Nanobody side chains at a helical site on a DUF2783 protein

A leucine on one helix of the target, a DUF2783 domain-containing protein from Rhodospirillales, lay where the starting nanobody's CDR1 and CDR3 met. Nobody measured binding here, and every structure and effect described is a computed prediction.

Target sequence: MNDNREILDLANRFESIATDGFEGRPYRTALAGLARHVRSHAGLAPQVAHVLGVMIRLIGESDPEGRFAAKIAILHEAVELLTEG

Starting nanobody: ELQLVESGGGLVQAGGSLTVSCAASGRTFYLLTLGWSRQAPGKERELVAGISTGGSTKYADSVKGRFTISRDNAKNTLYLQMNSLKPEDTAMYYCAAGFGSINFSDIRSRYSYWGQGTQVTVSG

This is the structural model for those sequences.
């Protein structure tokens, strides 16, 4: 229960950063910093990456015209940062 | 595929109470930032209440103190308890789902999934 809340909070922070980038604001320093923070805590990165993957799928399924493609791309950047060394 | 279905609307007298519900399909409910919006005839749709994944809530000033949003992750259900109803609360009520923080602006960009709505009519 409590572990799921932390993972969801972190995923929502990534989504907020992706929204900043989607709206034309600088996002890359924040994205990299949050990813580094998550990777510094054992076991969090795969779980946060999984939640981000679900978000990407849901946003994509609701978006046949591709209006949120840039946000999805930023979320994919987040997943790559969390799942590579 | 995530689908949202509202229920519980109806006719109620001014000063009365009503609860509307939103059932979500699938197993993704716990990930969602959720909200209730409403649209009266000839008006723009507005968000009246939001609830985060962690259970934090926010309300539009027009309903604060009278409406309570809640979620039950075990039942995949979102609720809106409406008390002290007024004729100006008459509207189609829609549940909405998105991600991230609760936002009362830009609801079209913040909430990707919407239900078909349930009508609430307050007479008197």
């Amino acid at each position: 229960m409590n572990d799921n809340r932390e993972i969801l909070d972190l995923a929502n922070r990534f989504e907020s950063i992706a929204t900043d980038g989607f709206e034309g604001r600088p996002y890359r320093t924040a994205l990299a910093g949050l990813a580094r923070h998550v990777r510094s805590h054992a076991g969090l990165a795969p779980q946060v990456a999984h939640v981000l993957g679900v978000m990407i799928r849901l946003i994509g399924e609701s978006d046949p015209e591709g209006r949120f493609a840039a946000k999805i791309a930023i979320l994919h950047e987040a997943v790559e940062l969390l799942t590579e060394g | 595929e995530l689908q949202l279905v509202e229920s519980g609307g109806g006719l109620v007298q001014a000063g009365g109470s009503l609860t509307v519900s939103c059932a979500a399909s699938g197993r993704t409910f716990y990930l969602l930032t959720l909200g209730w919006s409403r649209q009266a005839p000839g008006k723009e749709r507005e968000l009246v209440a939001g609830i985060s994944t962690g259970g934090s809530t926010k309300y539009a000033d027009s309903v604060k103190g009278r409406f309570t949003i809640s979620r039950d992750n075990a039942k995949n259900t979102l609720y809106l308890q409406m008390n002290s109803l007024k004729p100006e609360d008459t509207a189609m009520y829609y549940c909405a789902a998105g991600f991230g923080s609760i936002n009362f602006s830009d609801i079209r960009s913040r909430y990707s999934y919407w239900g078909q709505g349930t009508q609430v009519t307050v007479s008197g």

Numbering runs sequentially along each chain, without an antibody scheme. That leucine, target Leu58, touched binder Thr28, Phe99 and Tyr113. Below, replaced residues belong to the binder and their contact partners to the target. Each variant was built on, and compared with, the best design so far, called the incumbent.

The first variant changed glycine 100 to leucine in CDR3, where the glycine backbone hydrogen-bonded to Asn12. It was predicted to be strongly affinity-lowering. No reliable binding arrangement emerged, perhaps because the position lacked room for a side chain or needed glycine's backbone flexibility.

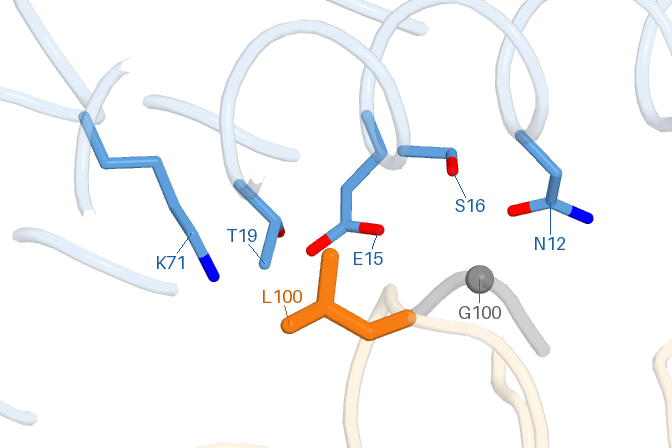
Glycine 100 to leucine, overlaid on the earlier pose, with the old residue gray, the new orange, and target residues including Asn12 and Glu15 blue. Dashes in these pictures mark polar contacts in a single prediction; the text counts only contacts that most of the models share.

Next came arginine 110 to lysine with tyrosine 113 to histidine, both in CDR3. The arginine had a salt bridge to Glu15 and a hydrogen bond to Thr19, while the tyrosine lay against Leu58 and Ser62 and hydrogen-bonded to the Leu58 backbone. As a result of the pair, predicted affinity held, and the incumbent stayed. Lys110 paired with Glu23, and His113 kept the packing and hydrogen-bonded to Glu61. Elsewhere, binder Ser112 gained a backbone hydrogen bond to Ser62, binder Thr53 lost its bond to Asn12, and binder Asp106 no longer sat near the like-charged Glu23. Gains and losses plausibly cancelled.

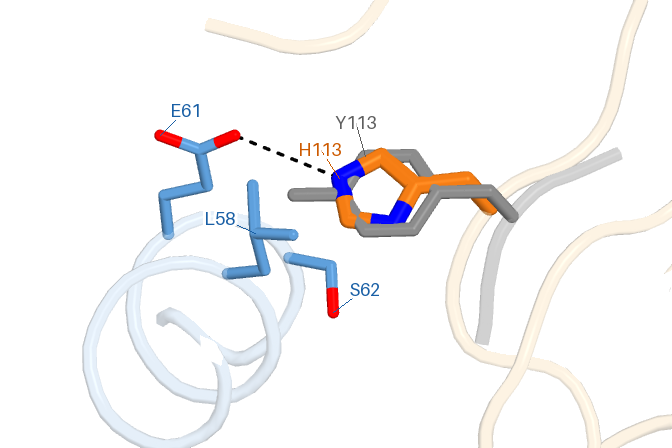
Tyrosine 113 to histidine, with target Leu58, Glu61 and Ser62.

Serine 105 to aspartate, at a CDR3 position without a lasting contact, was combined with arginine 110 to asparagine, at the partner of Glu15 and Thr19. Against the incumbent, this was predicted to leave a far poorer binder. The complex became uncertain. Short, neutral asparagine cannot form a salt bridge, which made it a suspect, though it was never tested alone.

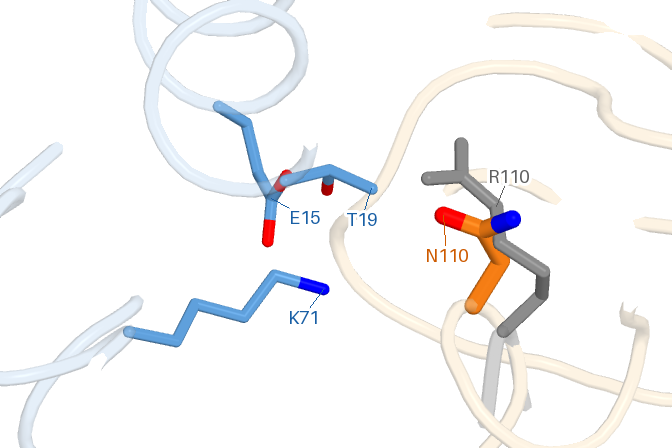
Arginine 110 to asparagine, with target Glu15, Thr19 and Lys71.

Arginine 108 to alanine shortened a CDR3 side chain that only grazed Arg67 and Phe68. This replacement had a neutral influence on modelled binding and was not kept. Alanine still brushed Phe68, suggesting that the long charged chain had contributed little.

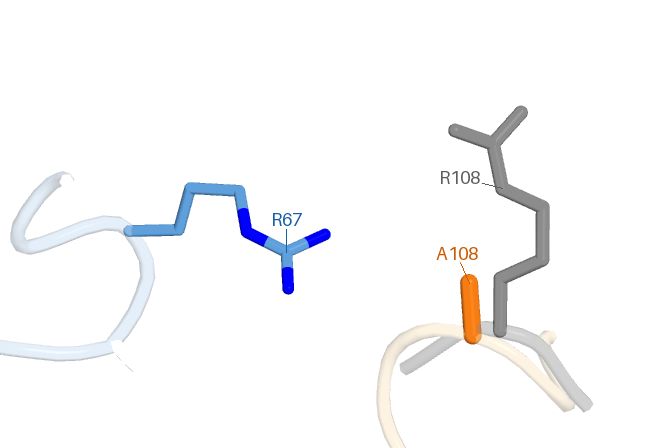
Arginine 108 to alanine, with target Arg67.

Leucine 31 to valine in CDR1 came with serine 112 to aspartate in CDR3. The leucine rested on Leu8, Val51 and Val54, and the serine just reached Ser62. With these two, the nanobody ended up binding much worse in the prediction. Its placement was unresolved. Valine may have fallen short of the hydrophobic patch, or aspartate may have brought an unwelcome charge.

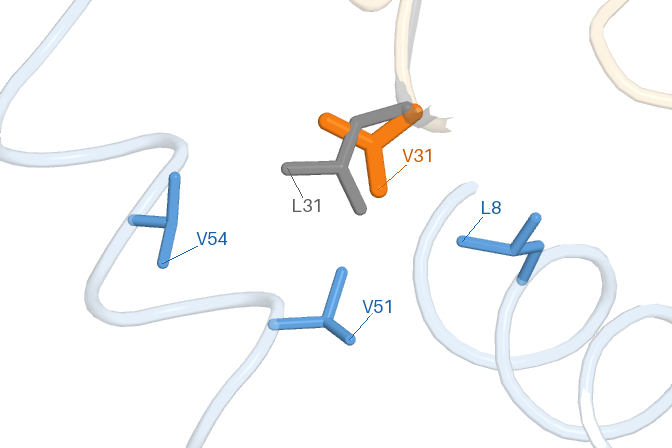
Leucine 31 to valine, overlaid on the earlier pose, with target Leu8, Val51 and Val54.

Serine 112 to threonine added a methyl group at that light contact with Ser62. The variant was predicted to be affinity-preserving, so serine stayed. Threonine hydrogen-bonded to Ser62 and leaned on Phe68, but these new contacts brought no evident advantage.

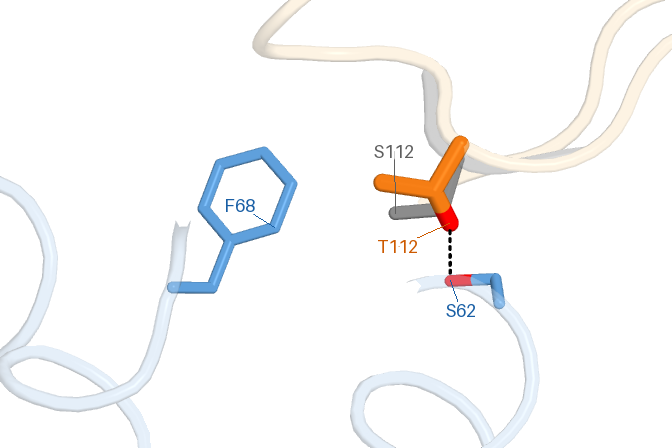
Serine 112 to threonine, with target Ser62 and Phe68.

Threonine 53 to arginine replaced the CDR2 residue that hydrogen-bonded to Asn12. As a result, computed affinity fell sharply, and no dependable complex formed. The earlier lysine and histidine variant had lost the same bond without net harm, so arginine's bulk or charge seemed the likelier problem.

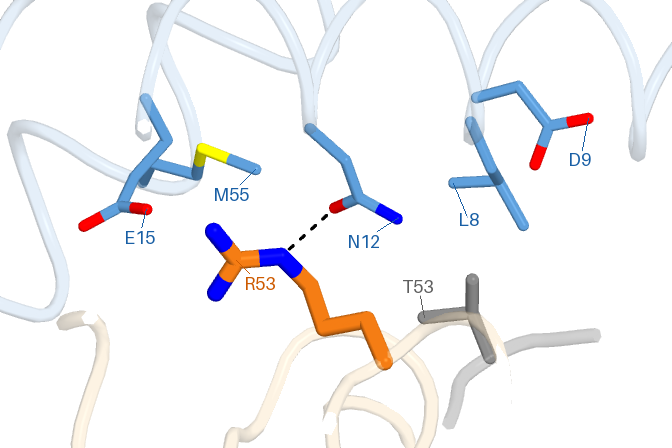
Threonine 53 to arginine, with target Leu8, Asp9, Asn12, Glu15 and Met55.

Threonine 53 to histidine with glycine 100 to asparagine altered both hydrogen-bond partners of Asn12. Compared with the incumbent, the expected result was a much poorer binder. Its contacts could not be trusted. Both new side chains can form hydrogen bonds, so crowding near Asn12 was a reasonable guess, with either replacement possibly responsible.

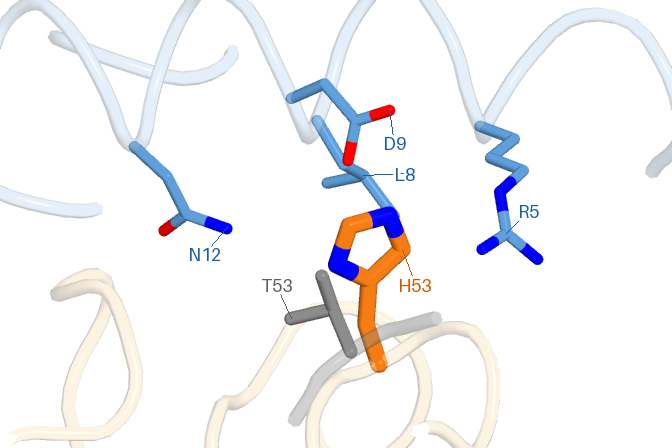
Threonine 53 to histidine, with target Arg5, Leu8, Asp9 and Asn12.

Leucine 32 to tyrosine enlarged a CDR1 residue that hardly met Leu58. This replacement strongly disfavored modelled binding and left no convincing pose. So faint a contact did not explain the loss, although the leucine may have supported the nanobody's own loops.

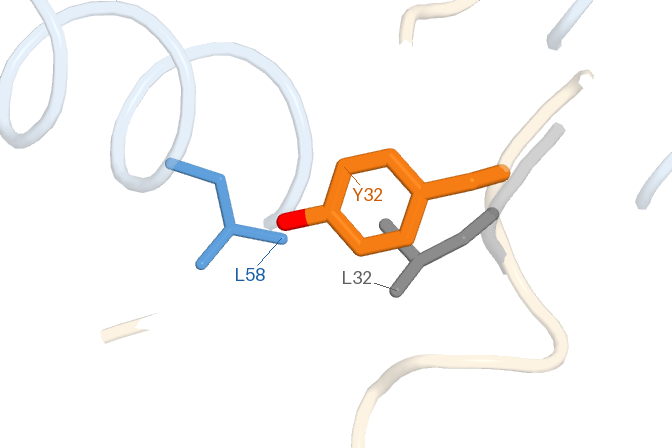
Leucine 32 to tyrosine, with target Leu58.

Phenylalanine 99 to tryptophan was paired with arginine 110 to histidine. The CDR3 phenylalanine nestled among Glu15, Met55, Leu58 and Ile59, while the arginine held Glu15 and Thr19. As for this pair, predicted binding ended up far worse, with no settled interface. An oversized ring, a lost salt bridge or both could have been the cause.

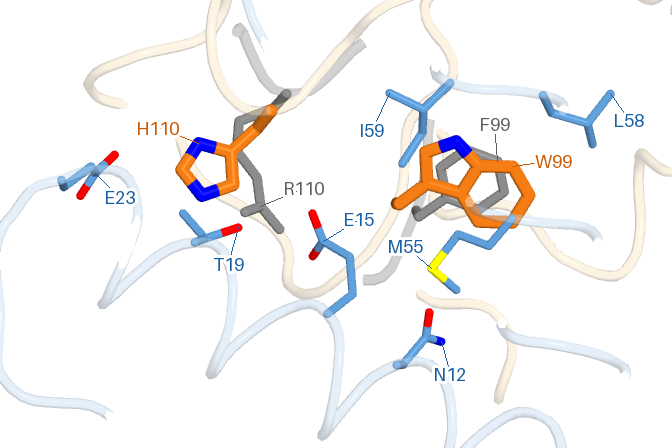
Phenylalanine 99 to tryptophan and arginine 110 to histidine, with target residues including Glu15, Glu23, Met55 and Ile59.

Phenylalanine 99 to tyrosine added only a hydroxyl to the ring lying against Glu15, Met55, Leu58 and Ile59. The variant was computed to be severely affinity-lowering. It could not be placed with confidence. Burying a hydroxyl without a partner is costly, and this largely hydrophobic spot probably offered it neither a partner nor room.

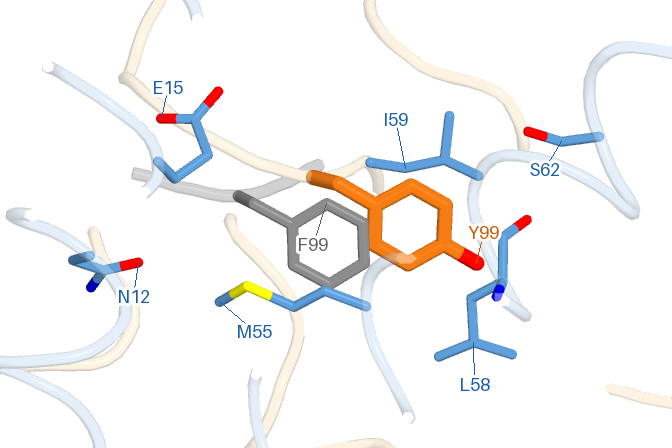
Phenylalanine 99 to tyrosine, with target residues including Glu15, Met55, Leu58 and Ile59.

Glycine 54 to aspartate in CDR2 came with serine 105 to aspartate. The glycine skimmed Arg5, and the serine had no persistent partner. As a result of these replacements, predicted affinity increased, and the variant became the incumbent. Asp54 still only skimmed Arg5, and Asp105 found no steady contact, so the contacts did not explain the gain. Attraction to Arg5 was possible, but neither aspartate could be credited alone. The presence of Asp105 here did strengthen the earlier suspicion of binder Asn110.

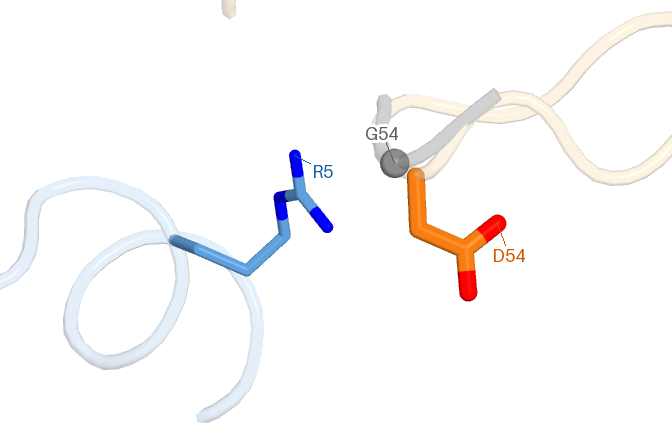
Glycine 54 to aspartate, with target Arg5.

With both aspartates carried forward, the next variant combined tyrosine 30 to arginine in CDR1 with glycine 100 to lysine. The tyrosine lay on Leu8, and the glycine now only brushed Asn12 and Glu15. Against the new incumbent, this was predicted to give a far poorer binder. No clear binding mode remained. That fitted the other losses involving position 100, though removing the aromatic ring may also have mattered.

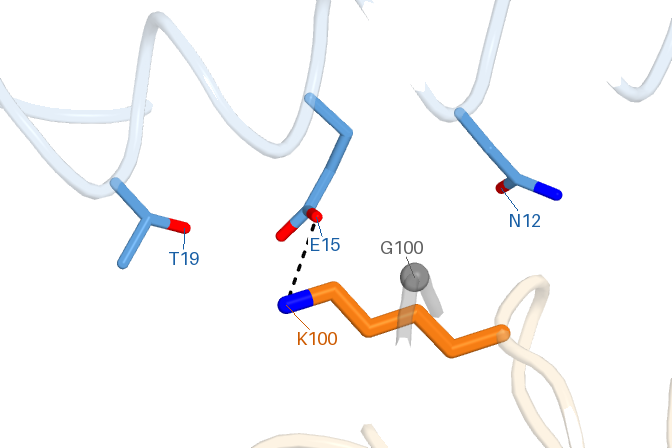
Glycine 100 to lysine, with target Asn12, Glu15 and Thr19.

Phenylalanine 99 to tyrosine returned alongside serine 112 to histidine. The ring still sat among Glu15, Met55, Leu58 and Ile59, and the serine lightly touched Ser62. Together the replacements heavily disfavored computed binding, leaving the pose uncertain. Tyrosine alone had done the same earlier, so it probably sufficed, and histidine's own effect stayed unknown.

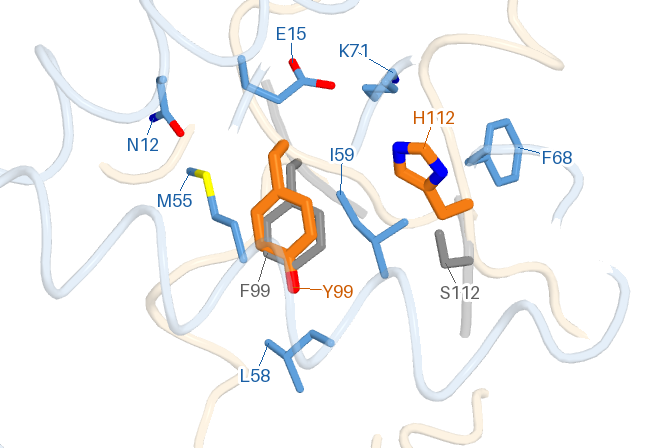
Phenylalanine 99 to tyrosine and serine 112 to histidine, with target residues including Met55, Leu58, Ile59 and Phe68.

Leucine 31 to isoleucine moved the branch point of a side chain that, in this incumbent, packed only against Val54. The nanobody ended up binding better in the prediction, and this variant took over as incumbent. Ile31 reached Leu8, Val51 and Val54, and binder Thr28 also settled against Val54. Since the two residues match in size, shape probably improved the fit to this hydrophobic patch.

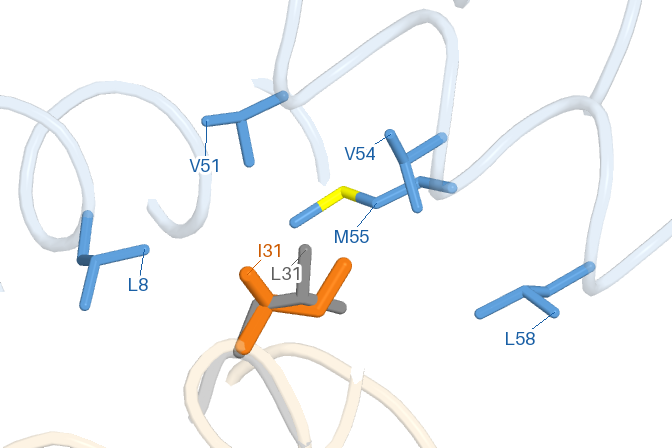
Leucine 31 to isoleucine, with target Leu8, Val51, Val54, Met55 and Leu58.

Leucine 32 to glutamine was combined with tyrosine 113 to asparagine. The leucine grazed Leu58, while the tyrosine covered Leu58 and Ser62 and bonded to the Leu58 backbone. The variant was predicted to be strongly affinity-lowering, without a credible complex. Both replacements put polar amides near a hydrophobic target residue, and either might have undone the packing there.

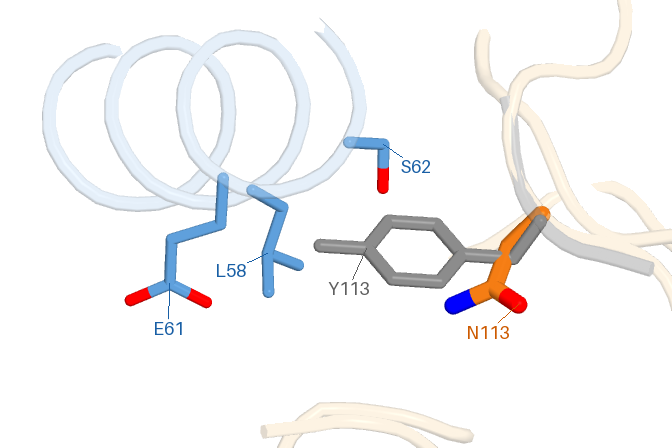
Tyrosine 113 to asparagine, with target Leu58, Glu61 and Ser62.

The best design overall carried glycine 54 to aspartate, serine 105 to aspartate and leucine 31 to isoleucine. It was predicted to bind far better than the starting nanobody, with a confidently modelled interface.

Final nanobody: ELQLVESGGGLVQAGGSLTVSCAASGRTFYILTLGWSRQAPGKERELVAGISTDGSTKYADSVKGRFTISRDNAKNTLYLQMNSLKPEDTAMYYCAAGFGSINFDDIRSRYSYWGQGTQVTVSG

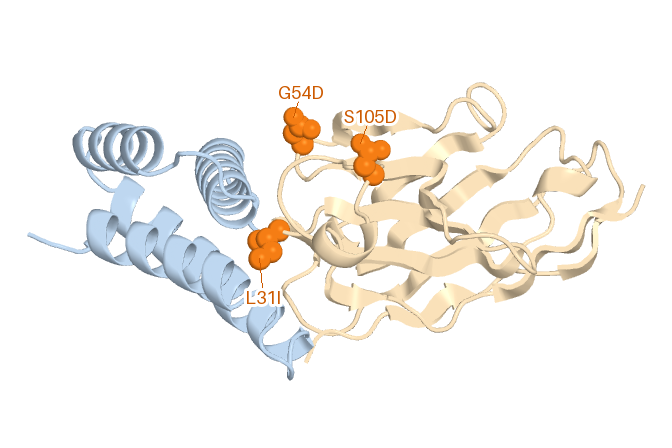
The final complex, with the target pale blue, the binder pale orange and the side chains that differ from the start as orange spheres.

For this target, the predictions favored closely fitted hydrophobic side chains: isoleucine at binder position 31 against Leu8, Val51 and Val54, and phenylalanine at 99 against Met55, Leu58 and Ile59. Binder Thr28 and Tyr30 extended that surface, as did a ring at 113 over Leu58. They also favored a long positive side chain at 110, where arginine paired with Glu15 at the start and Glu23 at the end, although that position was only ever changed alongside another. The aspartates at 54 and 105 helped as a pair, while alanine at 108 and threonine at 112 were tolerated.

The predictions argued against a hydroxyl on the ring at 99, tyrosine in place of binder Leu32, and larger residues facing target Asn12, where threonine at 53 and glycine at 100 remained the best of the choices tried.